# A helical minibinder on the surface of Mini-ribonuclease 3

A tyrosine near the end of a helix marked this site on Mini-ribonuclease 3 from Bacillota. It offered a binder both an aromatic ring to lean on and backbone groups for hydrogen bonding. Facing it was a helical minibinder of 93 residues. Every structure and binding change described here was computed by a model, and none was measured.

Target sequence: MLREYPAVVLAYIGDAVFELLVRTHIVTAGPRKVSDIHHDTVELVKAQTQAQLTRQLYHELSEAEQDIVRRGRNAKSTPPRHADPEDYQLSTGFEALLGYLYLKGDEERLLYLVNQALSEF

Starting binder: DEDREEIQRAFLRTFREFIIEALREIFETDDDDDDDEKAVEKLKQALKAMKKAARIAFVEIAGSSPRKKAKKLKKMLKEARKEWRAKRRKRKQ

A model of the two together, with the target as the first chain:
């Protein structure tokens, strides 16, 4: 059922989920100016950053989770971007994984992976 | 950290119901393969609206402590959920 959704659909969901969690991380770190919140969010949600996070977490992913990431990497291209193609593909895999975990209702796994990824920031 | 995760869970739980409902509406379309692109676009628009609403909420609480952020956000999300459910009932009439 959840595995039958196109990986692109999962990735669009994961994109929104990640942004919400990133913004929460930023605003709970302390008082912030609105402009700083926006700037820091953009830096964390861009494809280059998401690809870096995925590479760091990959060894912690189960086989099923790695499969979702691979499906997202191999999904049909969206319109061209300025981002490195490899980074873009991997970021789509990351977002597909987050969308999958979100729809599955696995809050604990989702928050673990995301908060682990953001611990450096 | 405990306050952070509480806020994160509140966001996740508030929007999950709406996203699942949107996906079900997309899947229950009787139409052919052309609807996949149309369905994805409708989903993108819904997610864009949710992200915009979240950005506005975070701006309003940016100067507050983490505990006040959590409390205020829960209240705002509860009201948004209530409004969304009311709009859904009108559409089904």
């Amino acid at each position: 059922m959840l595995r039958e959704y196109p990986a692109v659909v999962l990735a669009y969901i994961g994109d929104a989920v990640f942004e919400l969690l990133v913004r929460t991380h930023i605003v709970t770190a302390g008082p912030r100016k609105v402009s700083d919140i926006h700037h820091d969010t953009v830096e964390l949600v861009k494809a280059q950053t998401q690809a870096q996070l995925t590479r760091q977490l990959y060894h912690e992913l189960s086989e099923a989770e790695q499969d979702i990431v691979r499906r997202g990497r191999n999904a049909k291209s969206t319109p061209p971007r300025h981002a490195d193609p490899e980074d873009y593909q991997l970021s789509t895999g990351f977002e597909a994984l987050l969308g999958y975990l979100y729809l599955k209702g696995d809050e604990e796994r989702l928050l673990y992976l995301v908060n682990q990824a953001l611990s450096e920031f | 950290d405990e306050d952070r995760e509480e806020i994160q869970r509140a966001f996740l739980r508030t929007f999950r119901e709406f996203i699942i409902e949107a996906l079900r509406e997309i899947f229950e379309t009787d139409d052919d393969d052309d609807d996949d692109e149309k369905a994805v676009e409708k989903l993108k628009q819904a997610l864009k609206a949710m992200k915009k609403a979240a950005r506005i909420a975070f701006v309003e609480i940016a100067g507050s402590s983490p505990r006040k952020k959590a409390k205020k956000l829960k209240k705002m999300l509860k009201e948004a959920r209530k409004e969304w459910r009311a709009k859904r009932r009108k559409r089904k009439q």

That tyrosine was the target's Tyr102. The binder's first helix ran past it, the second lay against the target's Tyr12 and Ala16, and the third touched the edge of the site. Each variant was built on the best design so far and compared with it, beginning with the starting binder.

## Around the target's Tyr102 and Tyr12

R4L/R16K/K51Y came out behind in the prediction. The binder's Arg16 had hydrogen-bonded to the backbone of target Tyr102 and Leu103, and lysine lost those side-chain bonds. Binder Leu4 could not bond to target Thr28, and Tyr51 gave up salt bridges to target Asp15 and Glu19. Packing apparently did not repay these polar losses.

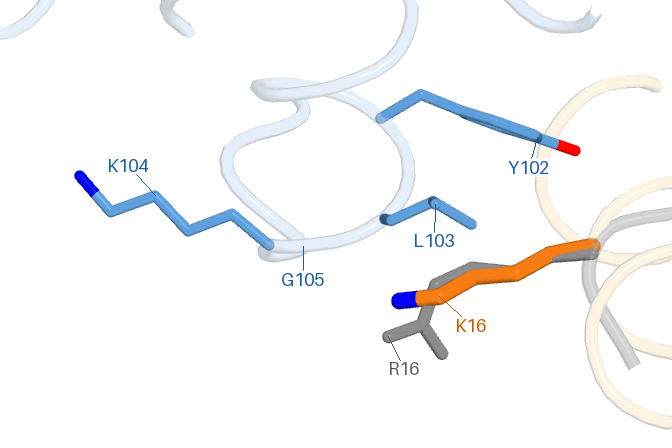
R16K beside target Tyr102 and Leu103, with the old side chain gray, the new one orange and target residues blue. Throughout, dashed lines are the polar contacts of just the one model drawn; some don't hold up in repeat predictions, and the text doesn't count them.

L12M/F27M/F58D was predicted to impair binding. Both new methionines kept their predecessors' contacts. In the second helix, binder Asp58 formed a salt bridge with target Arg23 but left Thr24, so the charge pair may have been a poor substitute for a broad aromatic face.

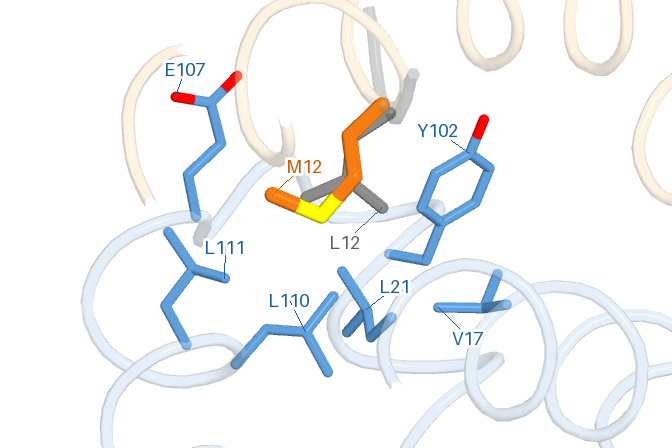
L12M among target Leu21, Tyr102, Leu110 and Leu111.

With I19D/L43A/K44E, the prediction also fell behind. Binder Asp19 hydrogen-bonded to target Tyr102 but abandoned Ile13, as did the shorter Ala43, while Glu44 still lay against target Tyr12. Uncovering the hydrophobic Ile13 and placing a charge nearby was a plausible cost.

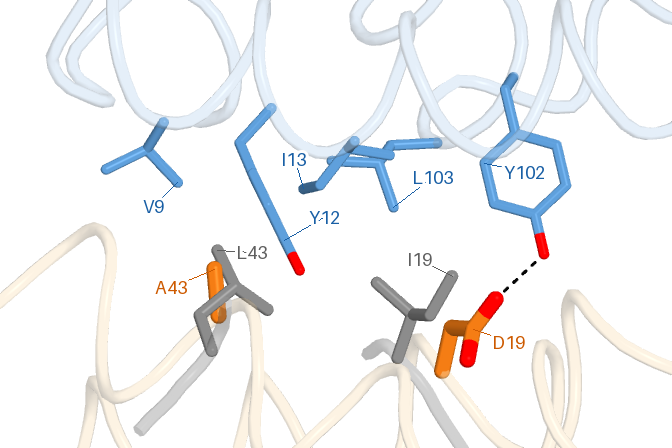
I19D and L43A near target Tyr12, Ile13 and Tyr102.

Q8M/R16K/L47I left predicted binding about level. Binder Met8 traded a hydrogen bond to target Asn115 for contact with His25, and Ile47 still covered target Tyr12 and Ile13. This time binder Lys16 retained a bond to the target's Tyr102 backbone, suggesting that lysine could do part of arginine's job. The starting binder stayed in place.

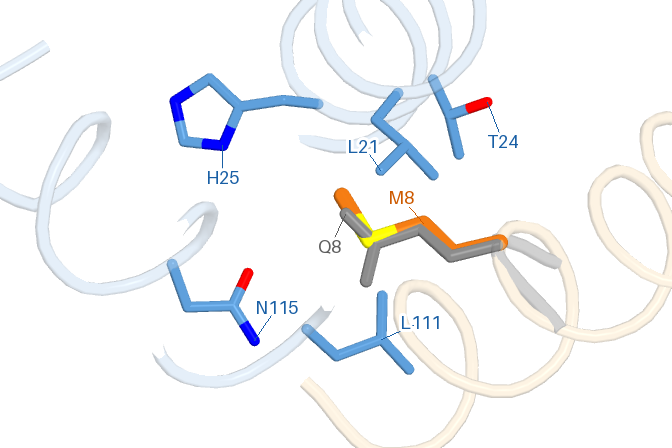
Q8M near target Leu21, His25 and Asn115.

## The flanks at the target's Glu107 and Val27

R9N/I19Y/F58V came out far behind in the prediction. Binder Asn9 lost the salt bridges to target Glu107 and Glu108, and the small Val58 no longer reached target Thr24. Tyr19 kept its partners, making the lost charge and reduced packing the likelier causes.

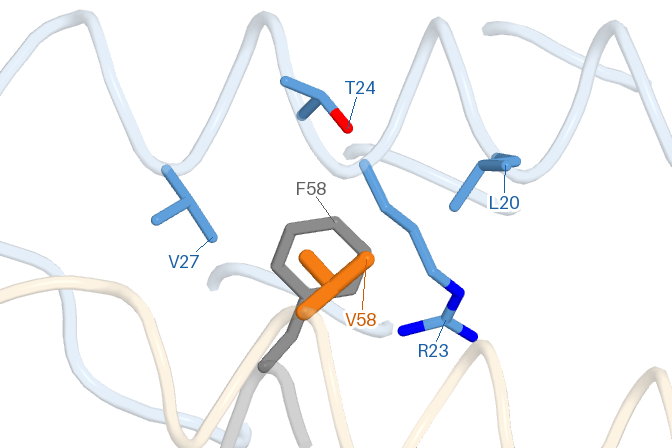
F58V facing target Arg23, Thr24 and Val27.

The model predicted that R16Q/L23E/F27I would impair binding. Binder Gln16 kept only a main-chain bond to target Tyr102. Glu23 bonded to target Tyr5 but left Ile13 and Leu103, and binder Ile27 made no lasting contact. The end of the first helix seemed to need its hydrophobic reach.

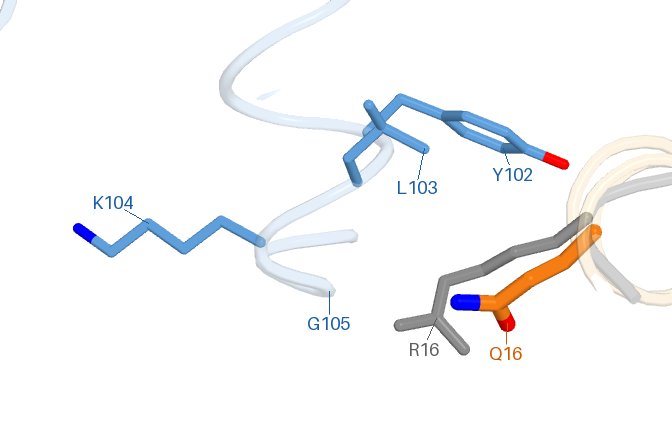
R16Q beside target Tyr102 and Leu103.

L43V/K44Y/K69E finished behind in the prediction too. Binder Val43 fell short of target Ile13, while Tyr44 remained against target Tyr12. In the third helix, Lys69 had bonded to the backbone of target Val27, whereas glutamate, which cannot donate such a bond, lost touch. Either loss could have mattered.

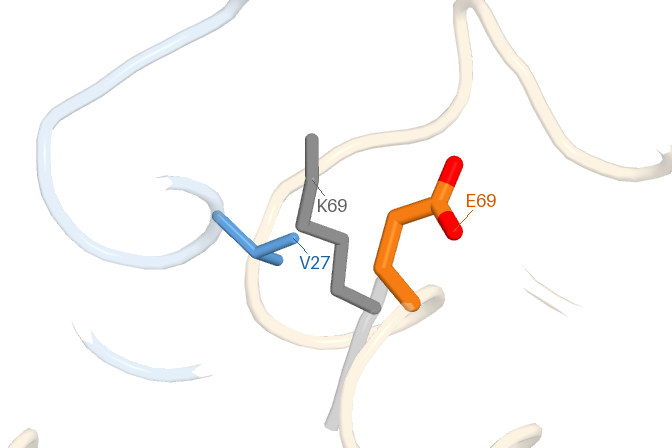
K69E near target Val27, with the old binder laid onto the new pose.

R16M/F27M/L43R was predicted to impair binding severely. The model could not place this binder reliably, so its contacts could not be interpreted. Chemically, the mutations removed hydrogen-bond donors near target Tyr102 and put a charge where leucine had met target Ile13.

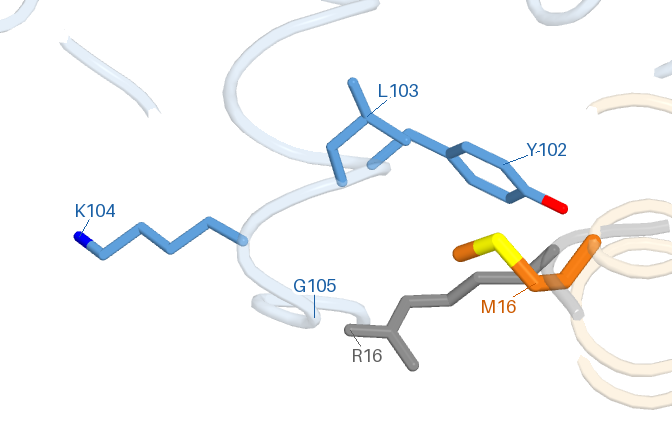
R16M with target Tyr102, Leu103 and Lys104.

R9D/L47I/F58D likewise fell far behind in the prediction, with its placement uncertain. Binder Asp9 might have been repelled by target Glu107 and Glu108, and Asp58 again removed an aromatic ring, but neither explanation could be checked against contacts.

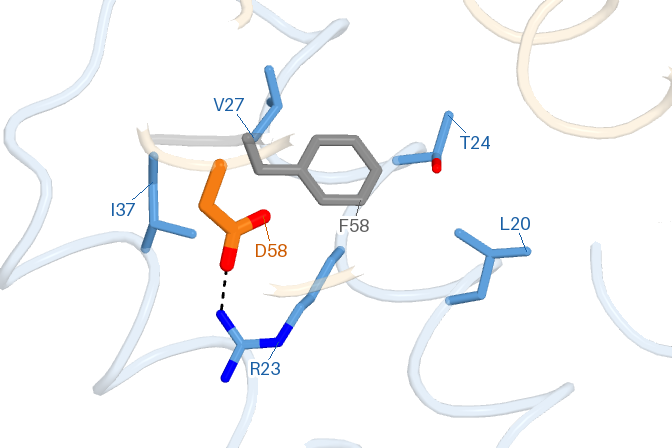
F58D with target Leu20, Arg23 and Val27.

## The hydrophobic middle around the target's Ala16 and Leu20

E5I/F15L/A54M came out far ahead in the prediction. The binder's Ala54 had only grazed target Leu20, but methionine reached both Leu20 and Ala16. Binder Leu15 kept its contact with Leu20, and Phe58 now joined it there, while Ile5 stayed peripheral. The smaller residue at 15 and the longer one at 54 may have fitted together better, though no mutation was tested alone. All three were carried forward.

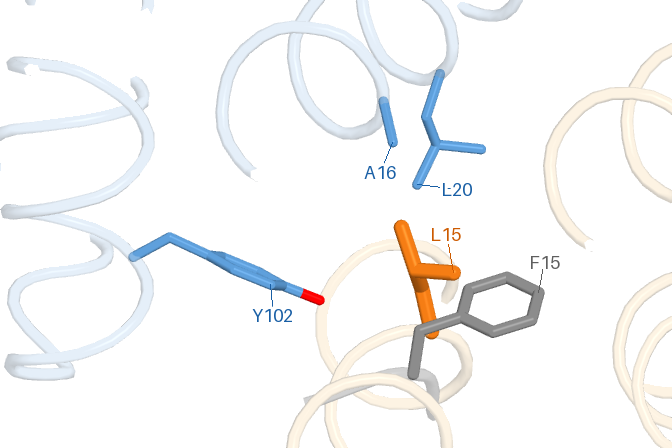
F15L near target Ala16, Leu20 and Tyr102.

Against this new best design so far, I7S/V59L/L73V was predicted to impair binding. Binder Ser7 nearly lost target Thr24, Val73 lost a faint contact with target Leu20, and Leu59 simply stayed on target Val34. Binder Met54 also slipped off target Ala16, so the packing may have loosened.

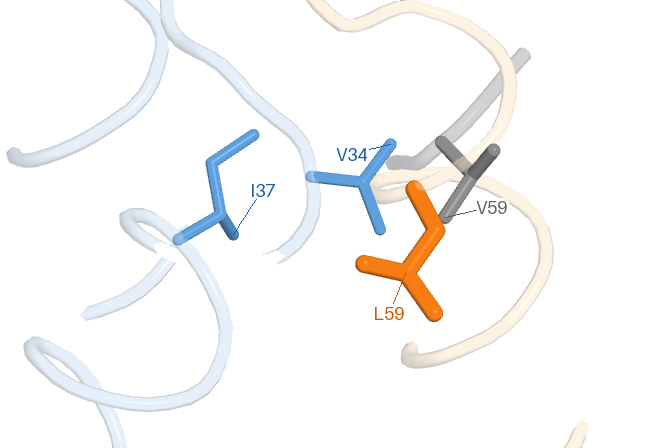
V59L beside target Val34 and Ile37.

F11L/L43N/L47V landed far behind in the prediction. Binder Leu11 lost target Thr24, polar Asn43 only brushed target Val9, and Val47 no longer reached target Ile13. Thinning hydrophobic contact on both main helices probably explained the drop.

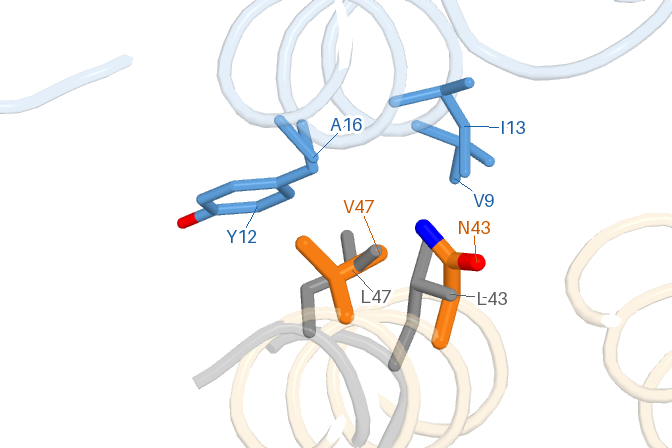
L47V and L43N facing target Val9, Tyr12 and Ile13.

L47I/K69R/R81L was predicted to improve binding, and its mutations were carried forward. Binder Ile47 kept target Tyr12 and exchanged Ile13 for Ala16, Arg69 restored contact with target Val27, and Leu81 stayed off the interface. Binder Leu15 also gained target Ala16 and Tyr102. A snugger fit was plausible, but L47I had appeared in a level variant and could not take the credit alone.

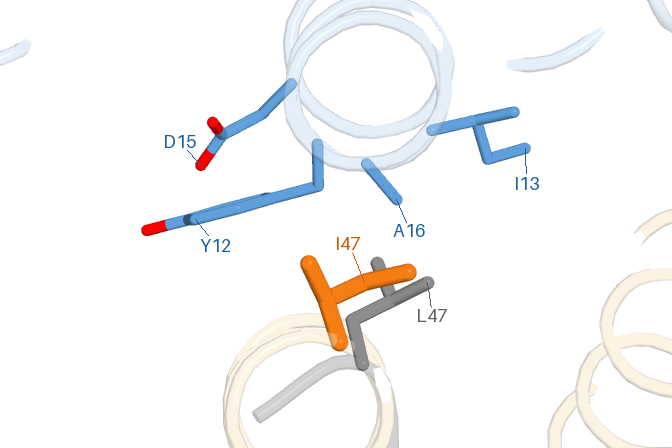
L47I among target Tyr12, Ile13 and Ala16.

On that background, L15F/L23F/M54L came out far behind in the prediction. Binder Phe15 touched the same residues as leucine, but Phe23 lost target Leu103, and Leu54 shifted from target Ala16 to Arg23. Reversing the change at 15 while branching the side chain at 54 may have spoiled their fit.

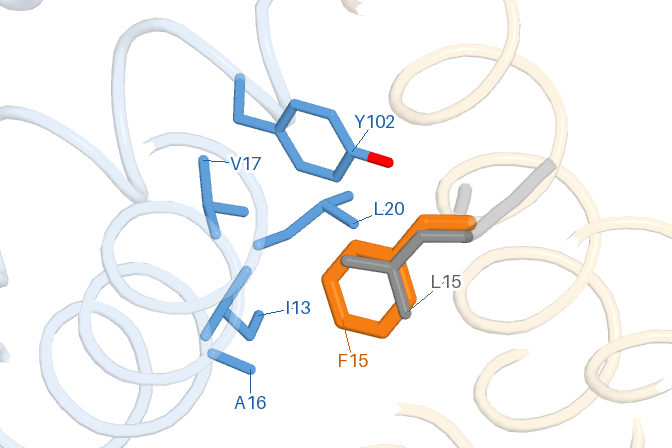
L15F facing target Ala16, Val17, Leu20 and Tyr102.

## From the rim to the target's Ile13

Q8M/K44R/V59D made little difference to predicted binding and was not kept. Binder Met8 again exchanged the bond to target Asn115 for contact with His25, Arg44 stayed on target Tyr12, and Asp59 added a salt bridge to target Arg23. These positions appeared tolerant, although gains and losses could have cancelled.

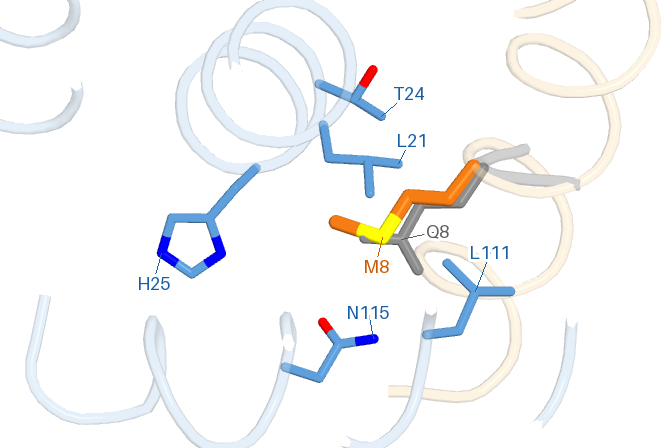
Q8M among target Thr24, His25, Leu111 and Asn115.

For L23V/K44Q/F58V, the model predicted sharply impaired binding. Binder Val23 lost target Ile13 and Leu103, and Val58 lost target Leu20 and Thr24, while Gln44 kept its contact. Valine was probably too short to span either patch.

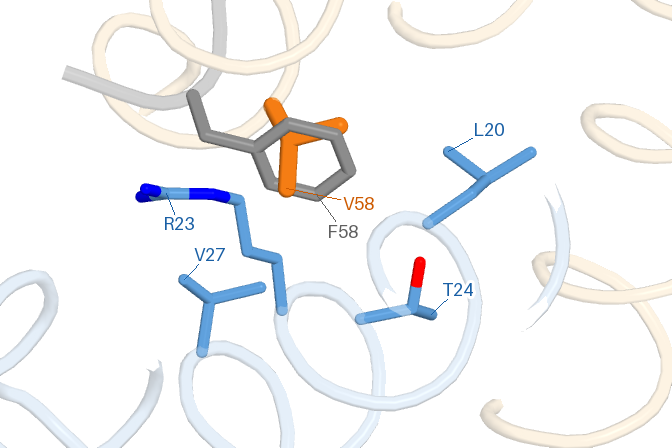
F58V near target Leu20, Arg23, Thr24 and Val27.

F11M/I19R/I47A ended far behind in the prediction. Binder Met11 kept its partners, and Arg19 bonded to the backbone of target Tyr102 and Leu103 but left Ile13. Binder Ala47 hardly reached target Tyr12 or Ala16, and Arg9 lost its salt bridge to target Glu107. The new bonds apparently could not offset these losses.

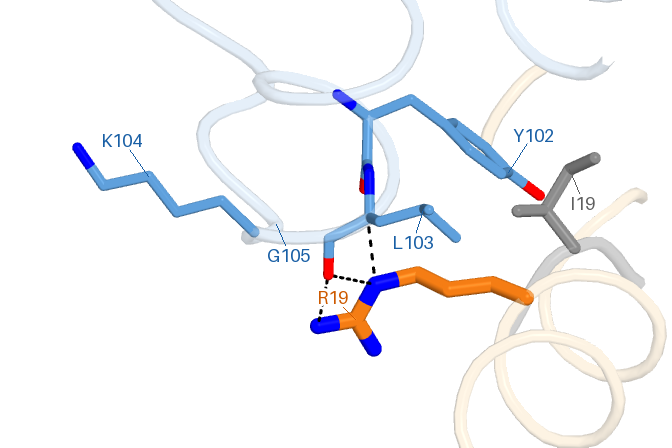
I19R near target Tyr102 and Leu103, with the old binder laid onto the new pose.

R16K/I19V/K44R came out roughly even in the prediction and was not adopted. Binder Lys16 still bonded to target Tyr102, Val19 left that ring but held target Ile13, and Arg44 remained on target Tyr12. Conserving charge and hydrophobic character seemed to be enough here.

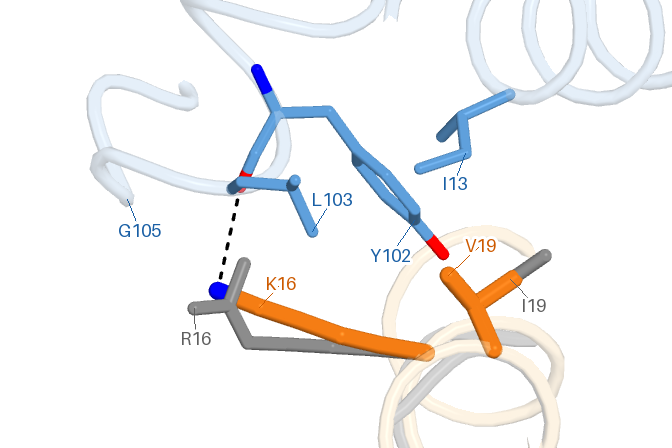
R16K and I19V beside target Ile13, Tyr102 and Leu103.

## The whole interface

The best design overall carried E5I/F15L/L47I/A54M/K69R/R81L. It came out far ahead of the starting binder in the prediction, with a confidently modelled interface.

Final binder: DEDRIEIQRAFLRTLREFIIEALREIFETDDDDDDDEKAVEKLKQAIKAMKKAMRIAFVEIAGSSPRKRAKKLKKMLKEALKEWRAKRRKRKQ

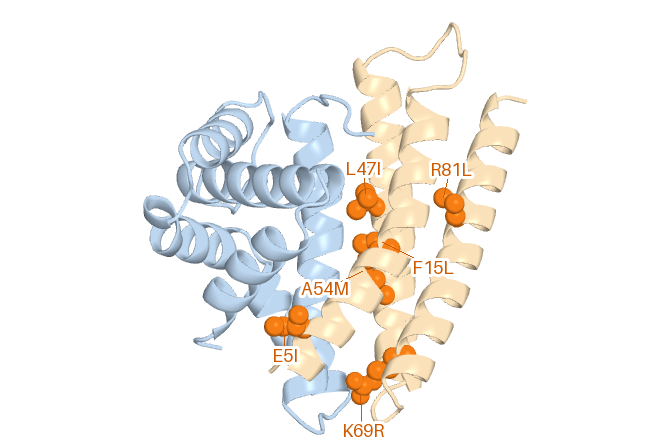
The final complex, with the target pale blue, the binder pale orange and side chains that differ from the start as orange spheres.

The predictions favored continuous hydrophobic cover over the target's Ile13, Ala16, Leu20 and Tyr102. On the binder's first helix, that meant Phe11, Leu12, Leu15, a branched aliphatic residue at 19, Leu23 and Phe27. On the second, it meant Leu43, isoleucine or leucine at 47, a long, flexible Met54 and an aromatic Phe58. Because mutations came in groups, each preference remained an inference.

Around that core, the predictions favored positive side chains: binder Arg9 and Arg13 toward target Glu107, Lys51 toward target Asp15 and Glu19, and arginine or lysine at 16 toward the target's Tyr102 backbone. Binder positions 8, 44 and 59 appeared more forgiving. The changes to avoid were removing the positive charge at binder position 9, putting charges at 19, 23, 43 or 58, and shrinking 23, 43, 47 or 58, even when a new hydrogen bond or salt bridge came in exchange.